# Substitutions in a minibinder against a bacterial NIPSNAP domain-containing protein

The target is a bacterial NIPSNAP domain-containing protein.

Target sequence: MKELGGHQHLGEIYEMRTYTYEPGAMPELLKRWADSLPDREKFSPLAAGMYTELGNLNKWMHIWPYKDLNHRAEVRAESSKLPNWPSGAPGRISQENKIMIPASCSPMH

Starting binder: SLADFTEENRDFLVFMAAEGLGLRPSDYDIEVEPAAMLPRNVARVAITFRDRRTGEITLLRADMPMN

In silico complex, binder last:
């Protein structure tokens, strides 16, 4: 099994959290995110954070691996104690969460 | 290297970006390219979806911790 950057294969499930923000919100959101992420990653790693630059603007998405739903609950309970997490910004319009279980053919196992 | 990391993660990035945007990958010409190395060993990668029918471009940036 090949490692994908050393930290990417930390889970059996992945949560994608997708947000849509008002126009103009992204620069401040990304700055707050970058400032807060290191503390959050002490509890579990980020797989990726994504944002649109052209097309469907103002989308912010981040993907978190977990071992299972109990692990996710533990991480969320501990990370909720952080003073600077979650790293949201004003202007959030909507939020969507998906839990995904990768197929065995996914390179992220 | 950034280029090797980008190529190793190409399929993951395309899948997650398409899922997040509600896009069907078969409708698009898709490019994944390294863009930058950020502080604390974070790779920034550009993902481009070009609609095969209309030519419209959707561009994303993905930040992925390495190691």
């Amino acid at each position: 099994m090949k490692e994908l950057g050393g930290h990417q294969h930390l889970g059996e499930i992945y949560e994608m959290r997708t947000y849509t923000y008002e126009p103009g919100a992204m620069p401040e959101l990304l700055k707050r995110w970058a400032d807060s992420l290191p503390d959050r990653e002490k509890f579990s790693p980020l797989a990726a954070g994504m944002y649109t630059e052209l097309g469907n603007l103002n989308k912010w998405m981040h993907i978190w691996p977990y071992k299972d739903l109990n692990h996710r609950a533990e991480v969320r309970a501990e990370s909720s104690k952080l003073p600077n997490w979650p790293s949201g910004a004003p202007g959030r319009i909507s939020q969507e969460n998906k839990i995904m279980i990768p197929a065995s053919c996914s390179p992220m196992h | 290297s950034l280029a090797d990391f980008t190529e190793e993660n190409r399929d993951f990035l395309v899948f997650m970006a398409a899922e997040g945007l509600g896009l069907r990958p078969s409708d698009y010409d898709i490019e994944v390219e390294p863009a930058a190395m950020l502080p604390r060993n974070v790779a920034r990668v550009a993902i481009t979806f070009r609609d095969r029918r209309t030519g419209e471009i959707t561009l994303l940036r993905a930040d992925m911790p390495m190691n």

Every structure and binding effect here is a computed estimate, and none was measured.

## Round 1: Gly20→Asp and Pro65→Val

The binder's Gly20, in its first helix, grazed target Met16, Thr18, Lys59 and Met61, while Pro65, in its fourth strand, rested against target Leu46. The prediction flagged the pair as a possible affinity loss, and it was dropped.

Asp20 gained a hydrogen bond to target Thr18 and a salt bridge with target Lys59, but Val65 only brushed target Glu41, and binder Glu19 lost its backbone hydrogen bond to target Lys98. The new polar contacts may not have repaid those losses and the cost of burying a charge.

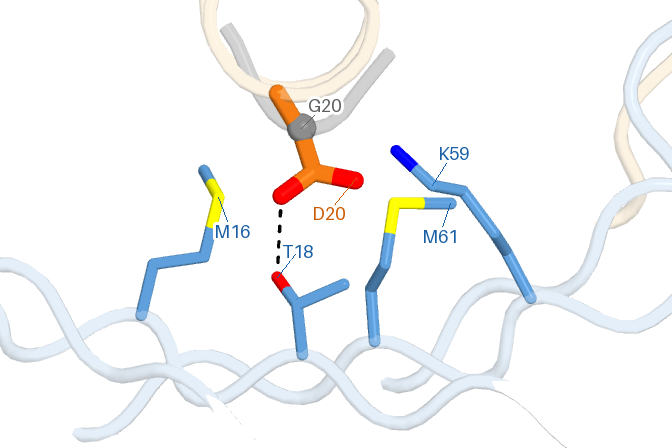
Gly20→Asp beside target Met16, Thr18, Lys59 and Met61, with the old side chain gray, the new one orange and target residues blue. These views use one predicted model apiece and draw its polar contacts as dashes; the text goes by what most predictions agree on, which may be fewer bonds.

## Round 2: Leu59→Met

Binder Leu59, in the fourth strand, lay against target Glu53 and Leu54 and made backbone hydrogen bonds with both. Methionine left the predicted hold on the target as it was, and was not kept.

The packing disappeared but the backbone bonds survived, suggesting that strand pairing mattered more here than leucine's shape.

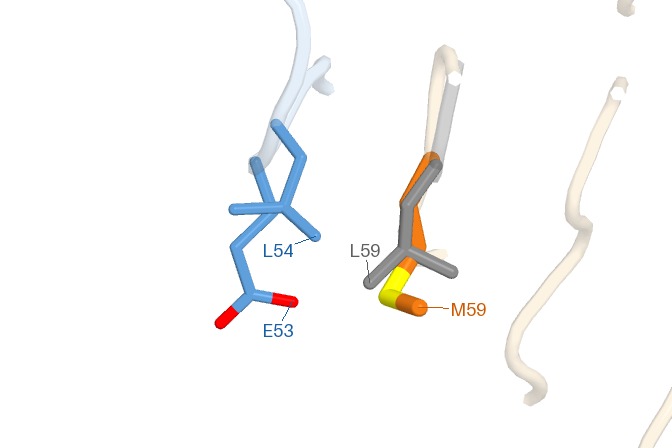
Leu59→Met beside target Glu53 and Leu54.

## Round 3: Leu59→Arg and Asp63→Phe

Binder Leu59 lay along target Glu53 and Leu54, and Asp63, on the same strand, made a backbone hydrogen bond with target Gly49. With both substitutions in place, predicted binding rose, and this became the best design so far.

Arg59 formed a salt bridge with target Glu53, keeping the backbone bond to it but not to Leu54. Phe63 stayed paired with Gly49 and settled against target Tyr51. The binder's first helix also picked up contacts with target His7. Charge pairing and aromatic packing were both plausible contributors, but their shares could not be separated.

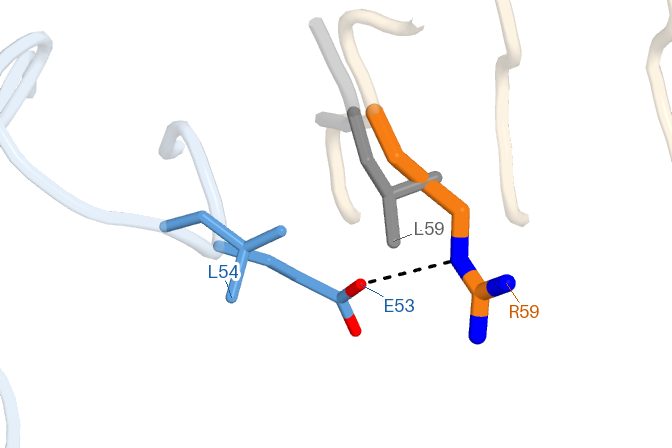
Leu59→Arg beside target Glu53 and Leu54.

## Round 4: Glu8→Asp and Val42→Arg

Binder Glu8, in the first helix, skimmed target Leu4 and Gly5, while Val42, in the third strand, had no lasting partner on the target. The pair registered as probably neutral for predicted affinity and was set aside.

Asp8 made a backbone hydrogen bond with target Gly6, and Arg42 grazed target Leu37. Some packing slipped elsewhere, including binder Phe12 against target Ala47, so small gains and losses may have cancelled.

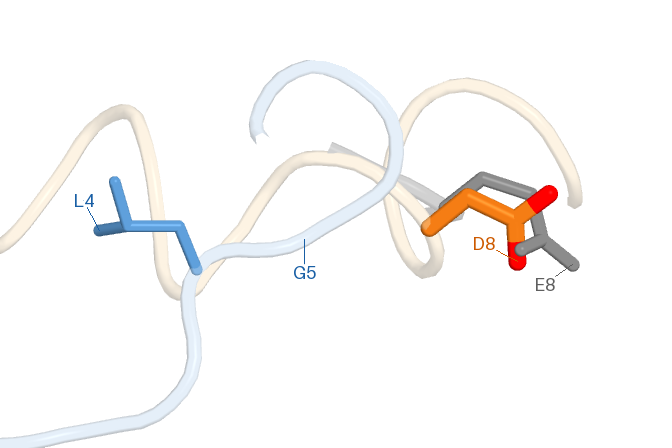
Glu8→Asp near target Leu4 and Gly5.

## Round 5: Phe15→Tyr

Phe15, in the binder's first helix, leaned on target Met100. Tyrosine left the modelled grip unchanged, so phenylalanine stayed.

The ring now met target Cys105 instead, apparently trading one modest contact for another.

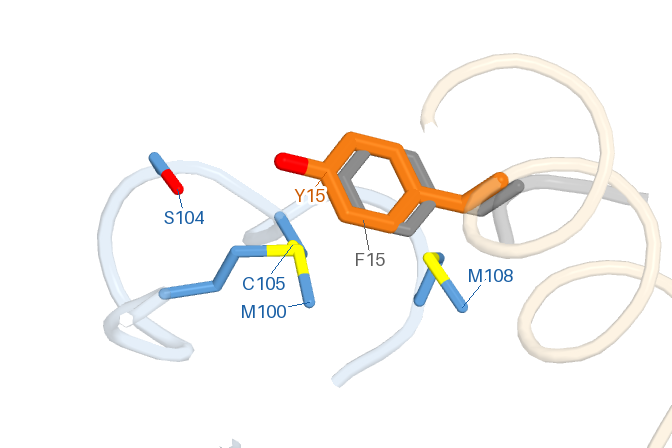
Phe15→Tyr near target Met100, Ser104, Cys105 and Met108.

## Round 6: Phe15→Leu and Ala62→Met

Binder Phe15 touched target Met100, and Ala62, in the fourth strand, sat against target Met50. With these substitutions, predicted binding fell, and neither was kept.

Leu15 shifted to target Met108, Met62 reached target Ala48 as well as Met50, and the helix lost its contacts with target His7. Either losing the aromatic ring or crowding the strand could have been responsible.

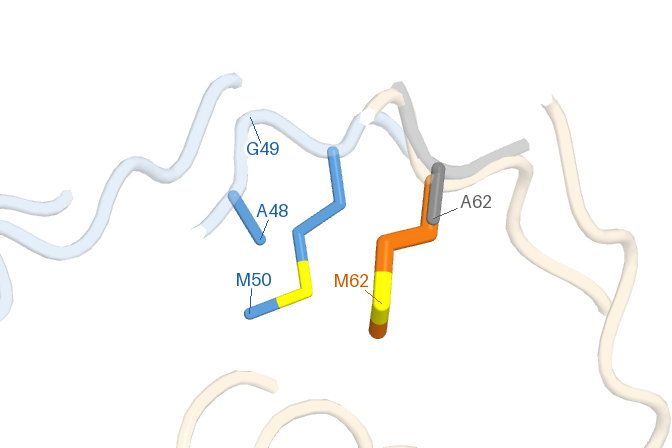
Ala62→Met beside target Ala48, Gly49 and Met50.

## Round 7: Thr48→Arg

Thr48, in the binder's third strand, made no consistent contact with the target. The prediction marked arginine as a possible affinity gain, and it joined Arg59 and Phe63 in the best design so far.

Arg48 did not engage the target either, and binder Phe5 and Asn9 let go of target His7, as Phe15 did of target Met100. The contacts did not explain the gain; an effect on the binder's own fold or charge was conceivable.

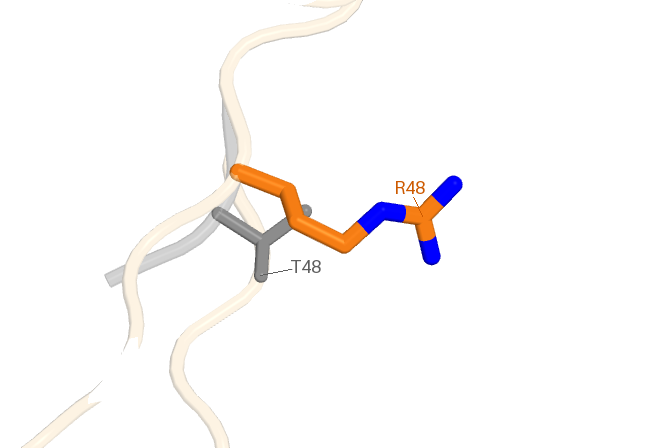
Thr48→Arg, with no target residue close enough to draw.

## Round 8: Pro65→Arg and Met66→Leu

Binder Pro65 now only brushed target Glu41, Leu46 and Ala47, and Met66, in the following loop, had no regular target contact. The pair loosened the predicted hold and was discarded.

Arg65 formed a salt bridge with target Glu41, Leu66 stayed clear, and binder Leu60 lost its packing against target Met50. That disturbance of the strand may have outweighed the new charge pair.

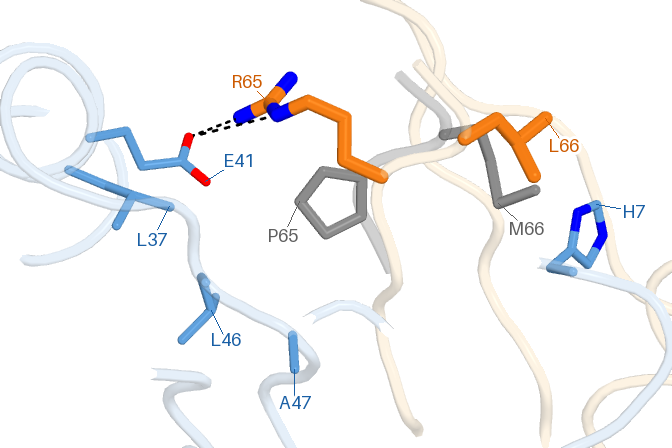
Pro65→Arg and Met66→Leu near target His7, Leu37, Glu41, Leu46 and Ala47.

## Round 9: Asn9→Asp and Pro65→Arg

Asn9, in the binder's first helix, lightly touched target His7, and Pro65 skimmed target Glu41, Leu46 and Ala47. With both replaced, predicted binding stayed level, and the pair was not adopted.

Asp9 hydrogen-bonded to target His7, and binder Arg65 and Arg40 both bridged to target Glu41, while binder Ala17 lost target Met50. Since neither design containing Arg65 improved, its salt bridge was probably worth little.

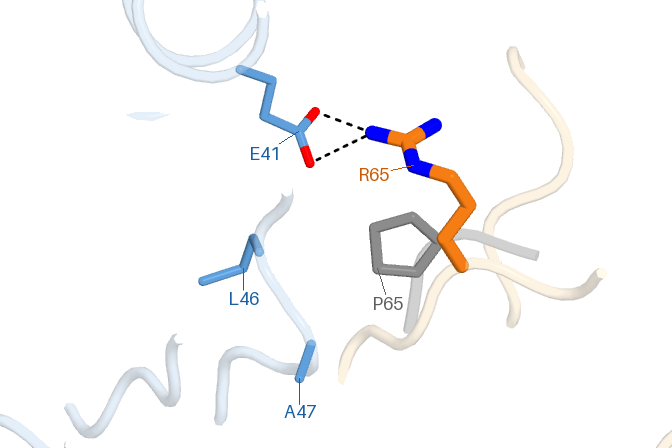
Pro65→Arg near target Glu41, Leu46 and Ala47.

## Round 10: Thr58→Ile and Met64→Leu

In the binder's fourth strand, Thr58 grazed target Leu54 and Gly55, and Met64 grazed target Ala47. The prediction signalled little effect on affinity, and neither substitution was retained.

Ile58 still only brushed target Leu54, while Leu64 met target His7. These peripheral contacts seemed to add little.

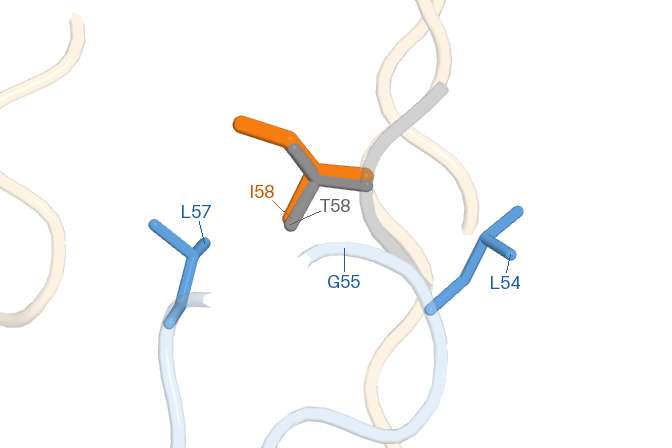
Thr58→Ile near target Leu54, Gly55 and Leu57.

## Round 11: Met16→Phe

The binder's Met16, in the first helix, nestled among target Tyr14, Met16, Ile63 and Met100. Phenylalanine left the computed hold looser and was rejected.

It touched the same residues, but binder Ala17 and Leu60 both lost target Met50. The rigid ring may have wedged the surfaces apart where flexible methionine could adapt.

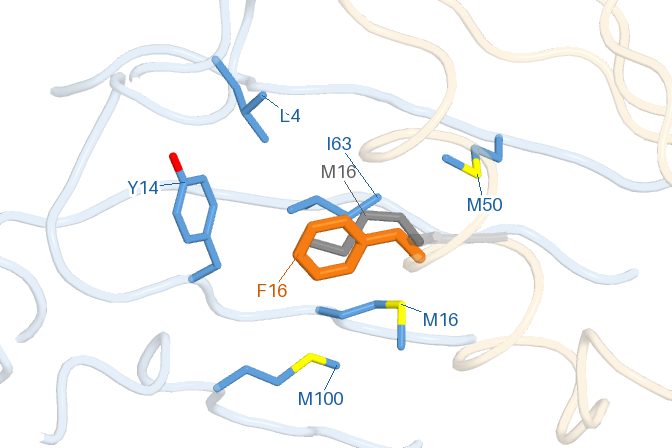
Binder Met16→Phe among target Leu4, Tyr14, Met16, Met50, Ile63 and Met100.

## Round 12: Thr58→Ile

Binder Thr58, in slight contact with target Leu54 and Gly55, was this time replaced alone. Predicted binding held steady, and threonine remained.

Ile58 lay against target Leu57 to no evident benefit. Both side chains are branched and suit a strand, which may explain the tolerance.

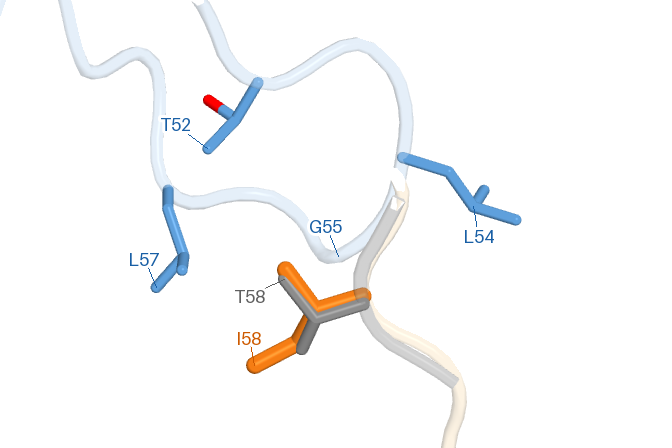
Thr58→Ile near target Thr52, Leu54, Gly55 and Leu57.

## Round 13: Glu7→Phe and Met16→Lys

In the binder's first helix, Glu7 had no steady partner on the target, while Met16 sat among target Tyr14, Met16, Ile63 and Met100. The prediction pointed to a possible affinity loss, and the pair was dropped.

Phe7 stayed out of contact. Lys16 kept only target Ile63 and Met100, and binder Glu19 lost both its hydrogen bond and its salt bridge to target Lys98. A charge in a hydrophobic pocket was the likelier cause, though it was not tested alone.

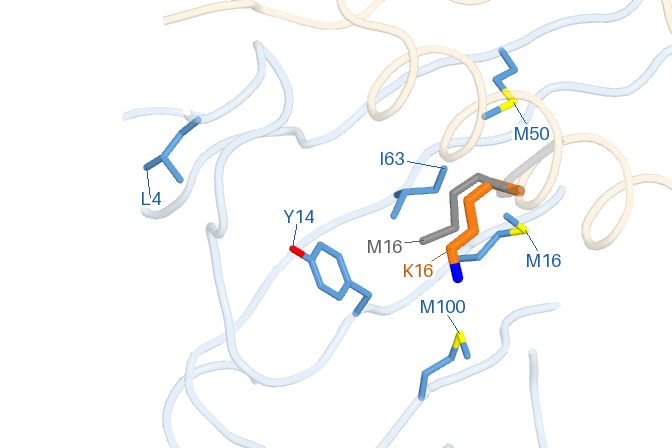
Binder Met16→Lys among target Leu4, Tyr14, Met16, Met50, Ile63 and Met100.

## Round 14: Asp11→Gly

Asp11, in the binder's first helix, had no persistent target contact. Glycine weakened the predicted hold and was not kept.

Gly11 came only faintly into contact with target Met108, which did not explain the loss. Aspartate may have supported the helix, which glycine tends to destabilize.

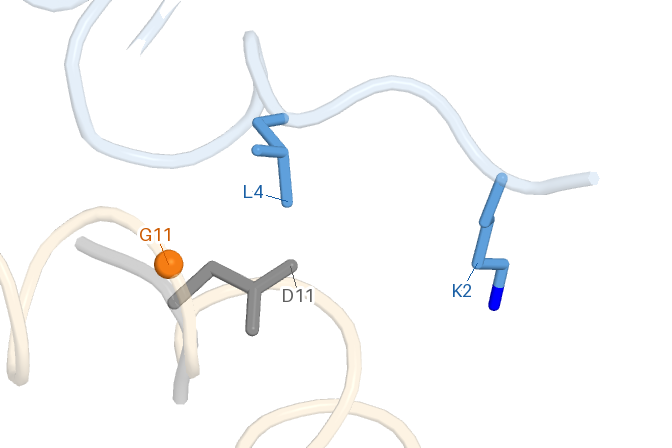
Asp11→Gly near target Lys2 and Leu4.

## Round 15: Asp11→His and Arg61→Met

Binder Asp11 stood clear of the target. Arg61, in the fourth strand, lay across target Tyr51 and Glu53, with a backbone hydrogen bond to the former and a salt bridge to the latter. With both replaced, predicted binding dropped, and the pair was discarded.

His11 grazed target Glu3. Met61 kept its Tyr51 contacts but lost Glu53, and binder Leu13 left target Met50. The missing salt bridge was a plausible cause, but replacing Asp11 had already proved costly in round 14.

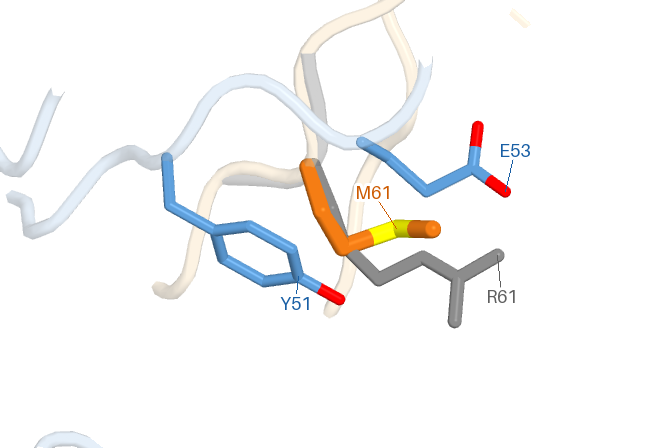
Arg61→Met beside target Tyr51 and Glu53.

## Round 16: Ser26→Glu

Ser26, in a binder loop, made no sustained contact with the target. Glutamate was flagged as a possible loss of predicted affinity, so serine stayed.

Glu26 also remained out of reach. Binder Leu60 lost target Met50, while Leu21 gained target Lys59 and Met64 gained target Ala48. These indirect shifts gave no clear explanation.

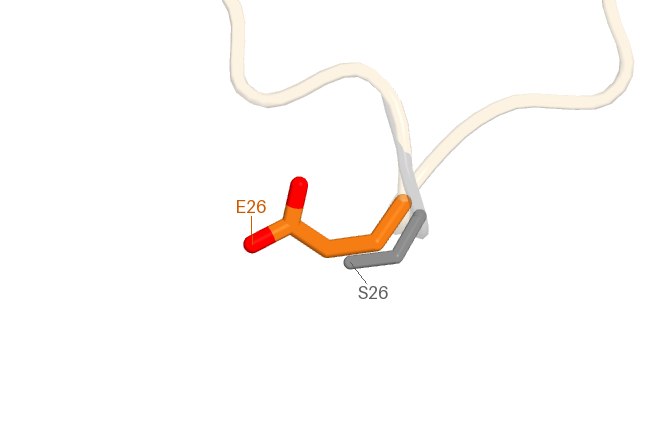
Ser26→Glu, with no target residue close enough to draw.

## The final design

The best design overall came from round 7 and carried Thr48→Arg, Leu59→Arg and Asp63→Phe. It was predicted to bind far better than the starting design, with a confidently modelled interface.

Final binder: SLADFTEENRDFLVFMAAEGLGLRPSDYDIEVEPAAMLPRNVARVAIRFRDRRTGEITRLRAFMPMN

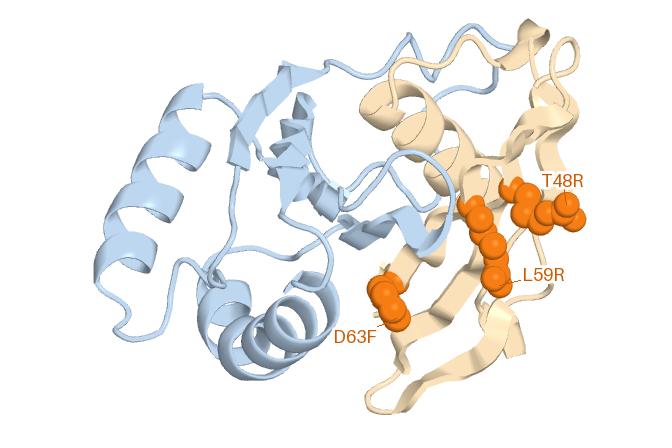
The final complex, with the target pale blue, the binder pale orange and side chains that differ from the start as orange spheres.

## What this target wants from a binder

The predictions favored a binder strand paired by backbone hydrogen bonds with the target from Gly49 to Leu54. Along it, they favored arginines at binder positions 59 and 61, facing target Glu53, and phenylalanine at 63, against target Tyr51, although none of these was tested in isolation. Binder Leu60 and the small Ala62, with Leu13 and Ala17 from the helix, covered target Met50. Losing contact there accompanied several predicted losses.

On the helix, the predictions favored flexible, hydrophobic methionine at position 16 for the pocket of target Tyr14, Met16, Ile63 and Met100. Binder Phe12 lay against target Leu4, Tyr14 and Ala47, Glu19 paired with target Lys98, and position 15 accepted phenylalanine or tyrosine. Away from the interface, Arg48, Asp11 and Ser26 were preferred over the alternatives tried, for reasons the contacts did not reveal.

The predictions argued against a rigid ring, and probably a charge, at binder position 16, and against glycine at 11. Designs that added polar contacts around the edges, at target His7, Thr18 or Glu41, showed no predicted benefit unless the strand's side chains facing Tyr51 and Glu53 had also changed.